# Substitutions in a minibinder against a Listeria YpoC-like protein

The target is a YpoC-like domain-containing protein from Listeria.

Target sequence: MAEFKYAVELTHVDFPAPDVIAEEYDQESIYVSGLPFWQEQQFFTKGGGVLPWKNETDRACRKLAKHMTNLAESMEADLKVHKKPSPVTVRDALGIFLSILFWSNHRPVQLNNLMEQIKTLEIKPLNLEERLEYVLKRGNTFLGFRQLNELTLEQRKLIAKK

Starting binder: MRISRRFRREARRQLRALPNFDDEILEDLVEGIVFQVRLDIKNGASEDALENPRRYVEKLDPAAAEVLAR

Predicted starting complex, target first:
Amino acid sequence: MAEFKYAVELTHVDFPAPDVIAEEYDQESIYVSGLPFWQEQQFFTKGGGVLPWKNETDRACRKLAKHMTNLAESMEADLKVHKKPSPVTVRDALGIFLSILFWSNHRPVQLNNLMEQIKTLEIKPLNLEERLEYVLKRGNTFLGFRQLNELTLEQRKLIAKK
Amino acid sequence: MRISRRFRREARRQLRALPNFDDEILEDLVEGIVFQVRLDIKNGASEDALENPRRYVEKLDPAAAEVLAR
Repeated sequence: MAEFKYAVELTHVDFPAPDVIAEEYDQESIYVSGLPFWQEQQFFTKGGGVLPWKNETDRACRKLAKHMTNLAESMEADLKVHKKPSPVTVRDALGIFLSILFWSNHRPVQLNNLMEQIKTLEIKPLNLEERLEYVLKRGNTFLGFRQLNELTLEQRKLIAKK
Repeated sequence: MRISRRFRREARRQLRALPNFDDEILEDLVEGIVFQVRLDIKNGASEDALENPRRYVEKLDPAAAEVLAR
């Protein structure tokens, strides 16, 4: 049995420890559906992972942005039939945004003091704090997801100007 | 800035007018529209946006423009 303790740095009411971490995922995986922050989990507990906030950051963020595009297509299809979004889809989208946000500032995601951490970020979207607060409070909603998608696109534009 | 009860009520009315409406997501959509209009005004949009939520409803469903024009 290979259960590991969920890193204290990733503890947040909106990101409960996932049920499926009984076995090690690929150390290099940038995206694991249902398990946001796999790289941070390795880093904070074992000192492992590929540290995408330091290494090949632009490539890692582009990979995550591609996954966000796929989630957005799925979410728009759900809205056309007036279906509430899947909690996993919204959680994956939130994880993608936070990873791109922090990694592009060359830092790992830290959730246990999230609002304090985002205050110190050099490159971030306009109105980030209240927009992210809305997403976290309104959880599993279509417009919460659209906000995450918009935030992600805005962050990528800011990085491209740098 | 506070978004009026009238704006919220009108947003609900417009959303309910759309075909195949699902009550389960109604309040989520209303609150999302309220958040977005407040944010837009904070960022420089005209307060005329507070008079009618229609353009925000139309962003959710492009077909709404035809239904709401009636």

All structures and changes in binding described here are predictions, not measurements.

## The loop before helix 2

The first mutant puts aspartate in place of the binder's Asn20, whose backbone hydrogen-bonds to target His82, and isoleucine in place of Val67, which has no steady contact. Predicted affinity rises, and both substitutions pass into the incumbent, the best design so far. The hydrogen bond persists, Ile67 stays clear of the target, and binder Pro19 now rests against His82. The loop may sit better, though neither substitution can be credited alone.

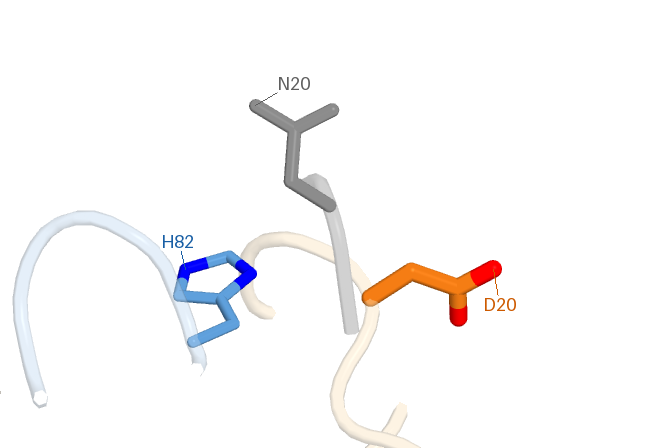
Aspartate in place of Asn20 beside target His82, with the old side chain gray, the new one orange and the target blue. Here and below, any dashes link polar atoms that lie close in one sampled model; the text goes by what most predictions agree on, which may be fewer bonds.

Next come isoleucine in place of Phe21, which lies against target Leu79 and His82, and aspartate in place of Lys42, which forms a salt bridge with target Glu130. The pair is expected to hurt greatly. Ile21 no longer reaches Leu79, and Asp42 sets a negative charge beside Glu130, so lost packing and repulsion probably both contribute.

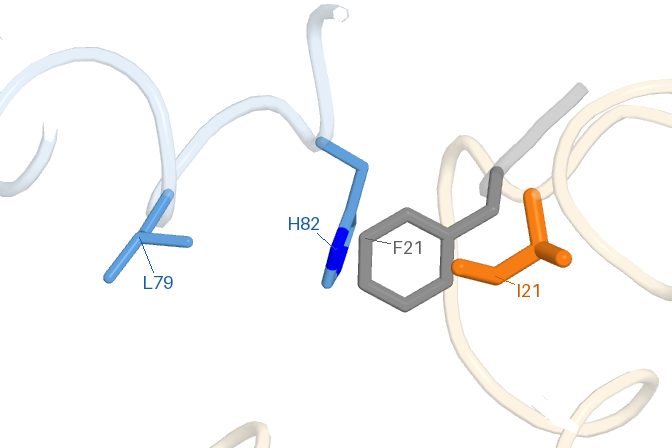
Isoleucine in place of Phe21, with target Leu79 and His82.

## Helix 2 and its neighbours

Binder Leu39 nestles among target Asn127, Glu130 and Arg131, close to the Lys42 salt bridge. With glutamine in place of Leu39 and methionine in place of Lys42, predicted affinity falls steeply. Gln39 hydrogen-bonds to Asn127 and Glu130, while Met42 touches Glu130 but has no charge to pair with it. The new bonds apparently cannot repay the loss of a hydrophobic side chain and an ion pair.

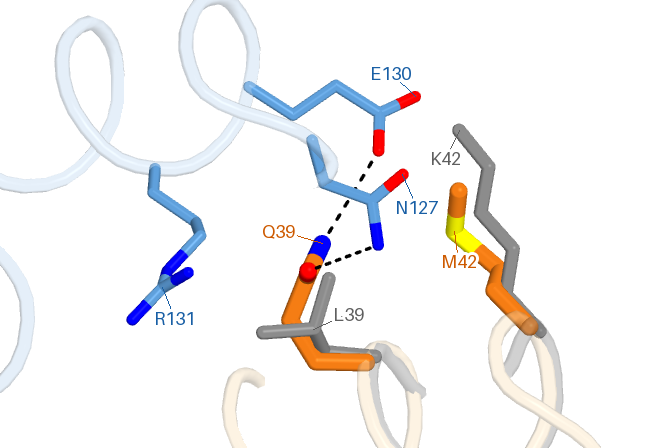
Glutamine in place of Leu39 and methionine in place of Lys42, with target Asn127, Glu130 and Arg131.

Another mutant has tyrosine in place of both Leu39 and Asp28, which pairs with target Lys84 and touches Thr141. This is expected to reduce affinity sharply. No reliable binding arrangement emerges, perhaps because the rings crowd sites that held smaller residues.

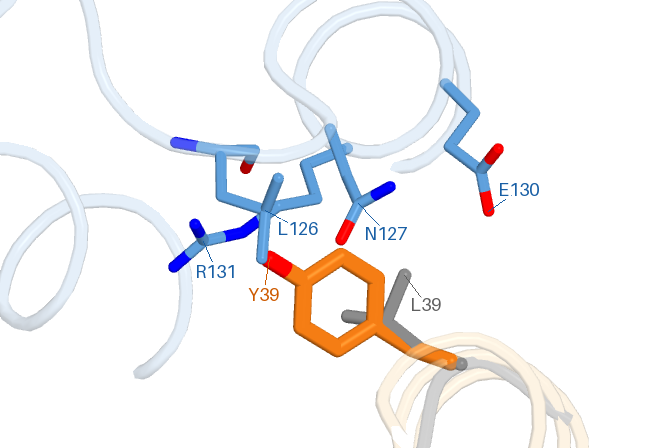
Tyrosine in place of Leu39, laid onto the incumbent's pose, with target Leu126, Asn127, Glu130 and Arg131.

Threonine in place of Asp28, the partner of target Lys84, is combined with methionine in place of Gly32, which grazes target Tyr134 and Leu143. The predicted loss of affinity is large, and the binder's position becomes uncertain. Threonine cannot form the salt bridge, and there may be no room for a side chain at position 32.

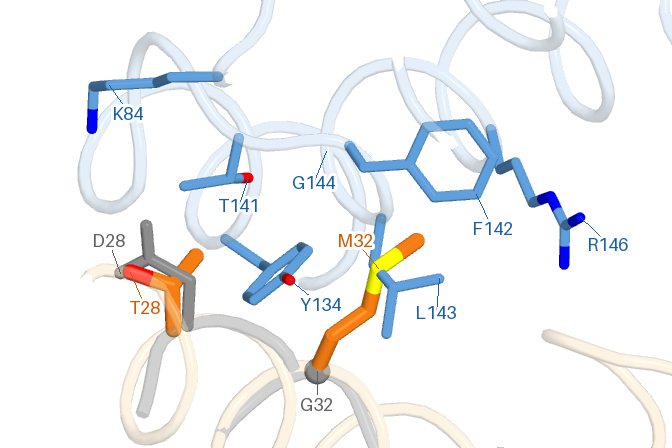
Threonine in place of Asp28 and methionine in place of Gly32, laid onto the incumbent's pose, near target Lys84, Tyr134, Thr141 and Leu143.

In the binder's loops, Pro19 touches target His82 and Leu60 touches target Leu143. Phenylalanine in place of each is expected to hurt. Both contacts survive, and Phe19 also reaches target Lys80, but binder Ile25 leaves target Lys84 for His82 and binder Lys59 loses its backbone hydrogen bond to target Arg146. The added bulk may displace neighbouring contacts.

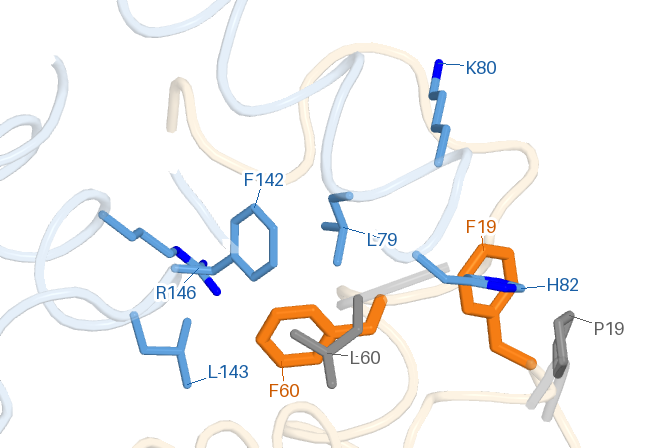
Phenylalanine in place of Pro19 and Leu60, with target Lys80, His82, Leu143 and Arg146.

Binder Phe35 lies across target Glu130, Arg131 and Tyr134, a helical turn from Leu39 and its contact with target Asn127. Tyrosine in place of Phe35, with phenylalanine in place of Leu39, lowers predicted affinity markedly. The complex cannot be modelled with confidence, which may mean that this patch has little spare room.

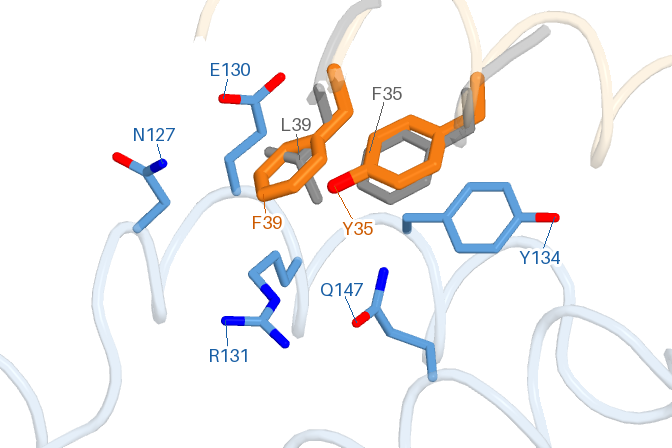
Tyrosine in place of Phe35 and phenylalanine in place of Leu39, with target Asn127, Glu130, Arg131 and Tyr134.

Alanine in place of Leu29, which meets target Leu143, accompanies proline in place of Lys42, the partner of target Glu130. Together they are expected to hurt badly, and no dependable pose remains. Alanine gives up hydrophobic surface, while proline removes the charge and probably distorts the helix.

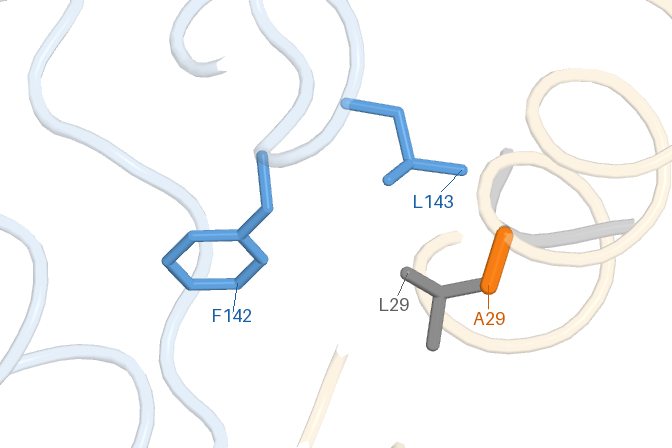
Alanine in place of Leu29, with target Phe142 and Leu143.

The next mutant carries glycine in place of Asp20, whose backbone bonds to target His82, and lysine in place of Leu39, which sits against target Arg131 and its neighbours. Predicted affinity drops far below the incumbent's. The placement is unreliable, but glycine could loosen the loop, and lysine would bring positive charge close to Arg131.

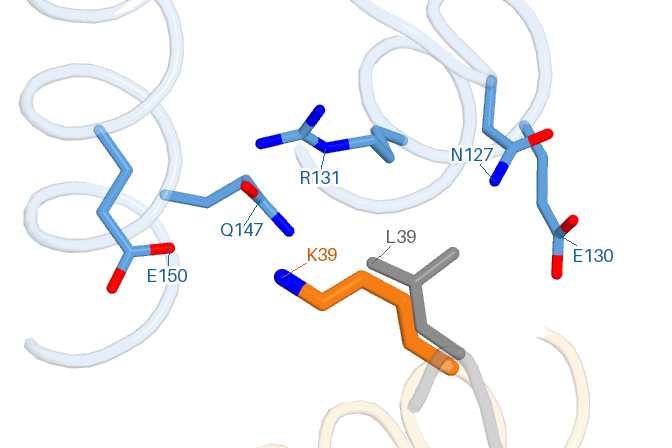
Lysine in place of Leu39, with target Asn127, Glu130, Arg131, Gln147 and Glu150.

Tyrosine in place of Phe35, the ring against target Tyr134, returns alongside phenylalanine in place of Leu60, which contacts target Leu143. A large fall in affinity is predicted, with no trustworthy pose. Phe60 cost less when paired with Phe19, so suspicion falls on the tyrosine hydroxyl, which may be hard to bury here.

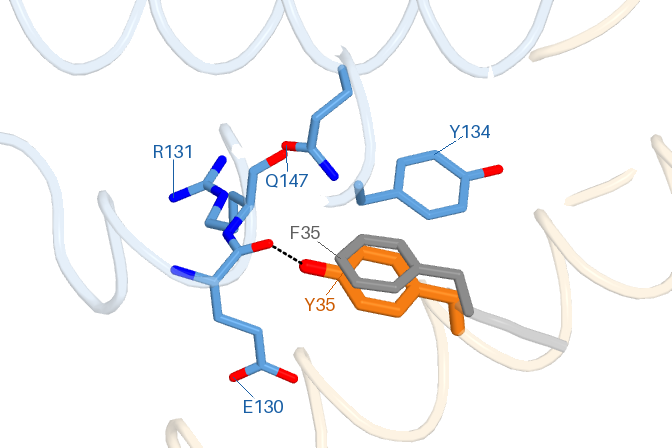
Tyrosine in place of Phe35, with target Glu130, Arg131, Tyr134 and Gln147.

Binder Gly32 skims target Tyr134 and Leu143, and binder Asn43 hydrogen-bonds to target Asn127. Alanine in place of Gly32 and lysine in place of Asn43 are expected to reduce affinity severely. The binder finds no well-defined position. Even a methyl group may hold the helix off the target, although the change to the Asn127 partner could equally be responsible.

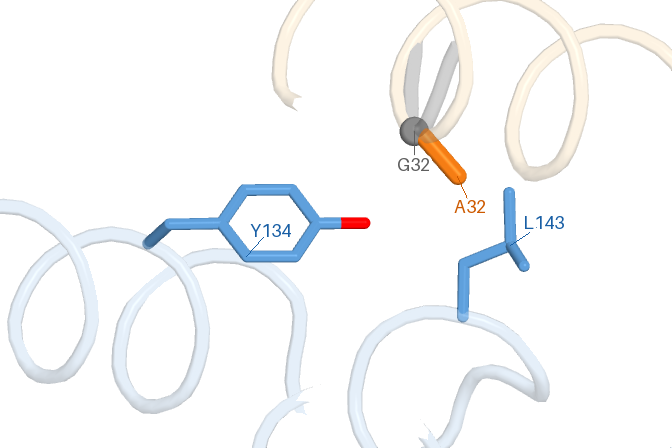
Alanine in place of Gly32, laid onto the incumbent's pose, with target Tyr134 and Leu143.

Serine in place of Lys42, which pairs with target Glu130, comes with alanine in place of Arg70, which has no lasting contact. Predicted affinity falls. Neither new residue holds the target, making the missing salt bridge the likeliest cause, consistent with the other mutants at position 42.

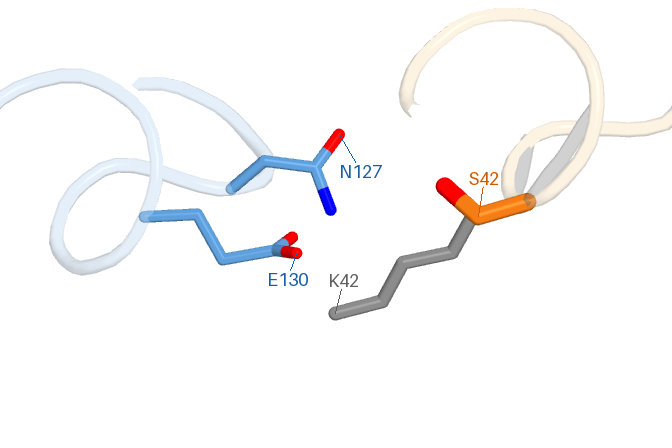
Serine in place of Lys42, with target Asn127 and Glu130.

Binder Asn43 hydrogen-bonds to target Asn127, as the backbone of binder Lys59 does to target Arg146. Phenylalanine in place of Asn43 and asparagine in place of Lys59 are expected to hurt considerably, leaving the pose in doubt. A backbone bond can survive substitution, so the exchange of a polar amide for a bulky ring at position 43 seems the likelier culprit.

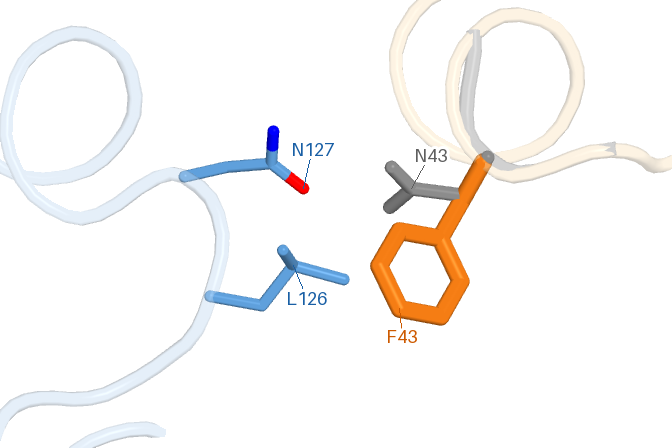
Phenylalanine in place of Asn43, laid onto the incumbent's pose, with target Leu126 and Asn127.

## Helix 5 and the surface around target Phe142

Valine in place of Leu60, which touches target Leu143, is paired with aspartate in place of Pro62, which has no steady contact. This is expected to enhance affinity, and the mutant becomes the incumbent. Val60 keeps its contact and Asp62 makes none. Binder Phe21 and Ala63 now meet target Phe142, and binder Ile67 reaches target Glu76, while binder Pro19 and Asp20 release target His82 and Phe21 leaves target Leu79. The binder appears to shift, bringing helix 5 onto the target.

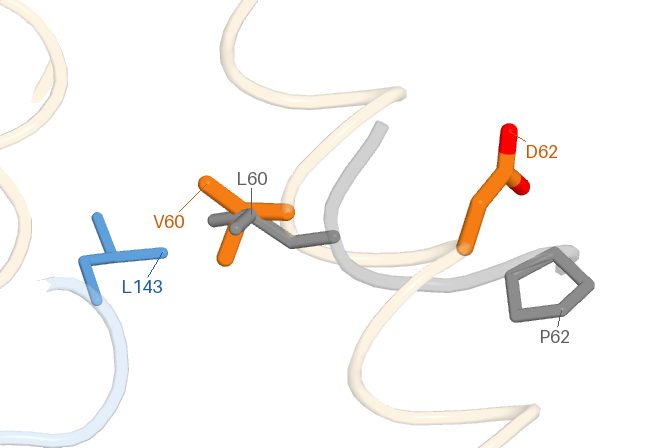
Valine in place of Leu60 and aspartate in place of Pro62, with target Leu143 and the old binder laid onto the new pose.

In this incumbent, Asp28 touches target Thr141, and Ala63 lies against target Phe142 and Arg146. With glutamine in place of Asp28 and isoleucine in place of Ala63, predicted affinity declines. Gln28 only brushes Thr141, yet Ile63 also reaches target Leu143, and binder Glu31 gains salt bridges to target Lys137 and Arg138. These gains leave the result largely unexplained, though every mutant lacking Asp28 has fared worse.

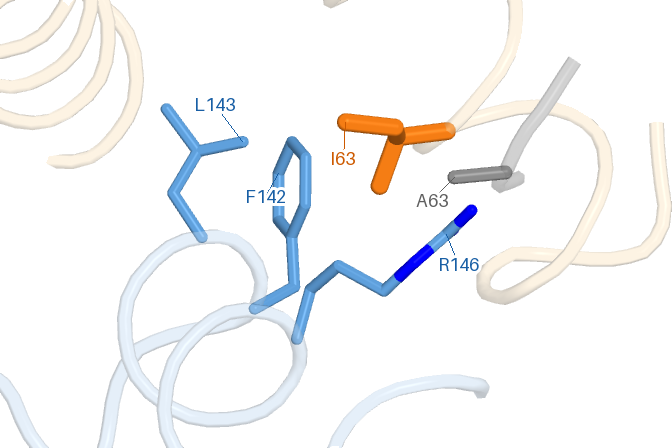
Isoleucine in place of Ala63, with target Phe142, Leu143 and Arg146.

Neither Pro19 nor Glu24 of the binder now holds a steady contact. Glycine in place of Pro19 and glutamine in place of Glu24 are expected to help, and both join the incumbent. The new residues also stay clear of the target. Elsewhere, binder Lys59 regains its bond to target Arg146, Ala64 takes over from Phe21 and Ala63 against target Phe142, Ile67 meets target Lys80, and Val60 leaves target Leu143. The effect seems indirect, perhaps arising from a more flexible loop or the removal of a negative charge.

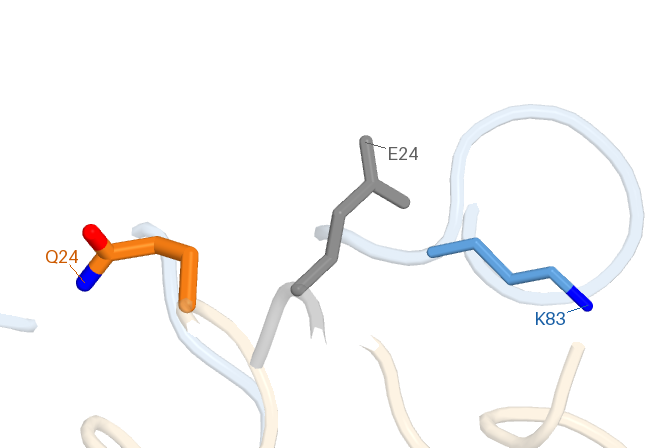
Glutamine in place of Glu24, with target Lys83.

Binder Leu68 rests on target Phe142, and the backbone of binder Ala69 hydrogen-bonds to target Lys83. Isoleucine in place of Leu68 and tryptophan in place of Ala69 lower predicted affinity. Ile68 keeps its contact, but Trp69 makes no lasting one and the Lys59 bond to target Arg146 disappears. Renewed packing by binder Val60 and Ala63 apparently does not make up for the lost hydrogen bonds.

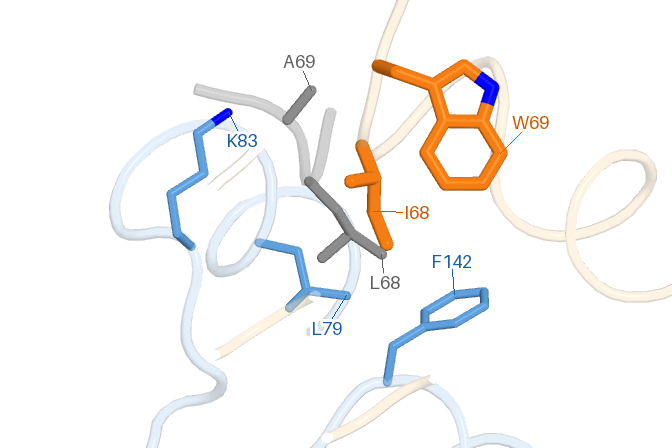
Isoleucine in place of Leu68 and tryptophan in place of Ala69, with target Leu79, Lys83 and Phe142.

## The interface as a whole

The best design carries Gly19, Asp20, Gln24, Val60, Asp62 and Ile67. Its interface is confidently modelled, and its predicted affinity is far above that of the start.

Final binder: MRISRRFRREARRQLRALGDFDDQILEDLVEGIVFQVRLDIKNGASEDALENPRRYVEKVDDAAAEILAR

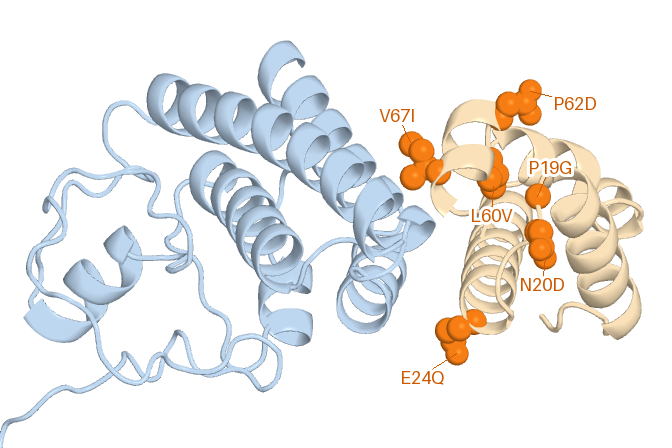
The final complex, with the target pale blue, the binder pale orange and side chains that differ from the start as orange spheres.

Because substitutions came in pairs, preferences at single positions remain inferences. The predictions favor keeping the binding face of helix 2 intact. That means hydrophobic Phe35 and Leu39 against the target surface from Asn127 to Tyr134, Leu29 against target Leu143, and Asp28 beside target Thr141. It also means glycine at 32, a positive charge at 42 for target Glu130, and amides at 43 and 36 for target Asn127 and Gln147.

Around helix 5, the favored design sets Ala64 and Leu68 on target Phe142 and Ile67 on target Leu79 and Lys80. Its backbone bonds to target Arg146 from position 59 and to target Lys83 from positions 67 and 69. The predicted gains come from modest substitutions outside the helix 2 binding face. The predictions disfavor larger or more polar residues at 35 and 39, a side chain at 32, loss of the charge at 42, and aromatic bulk at 19, 28, 43, 60 or 69.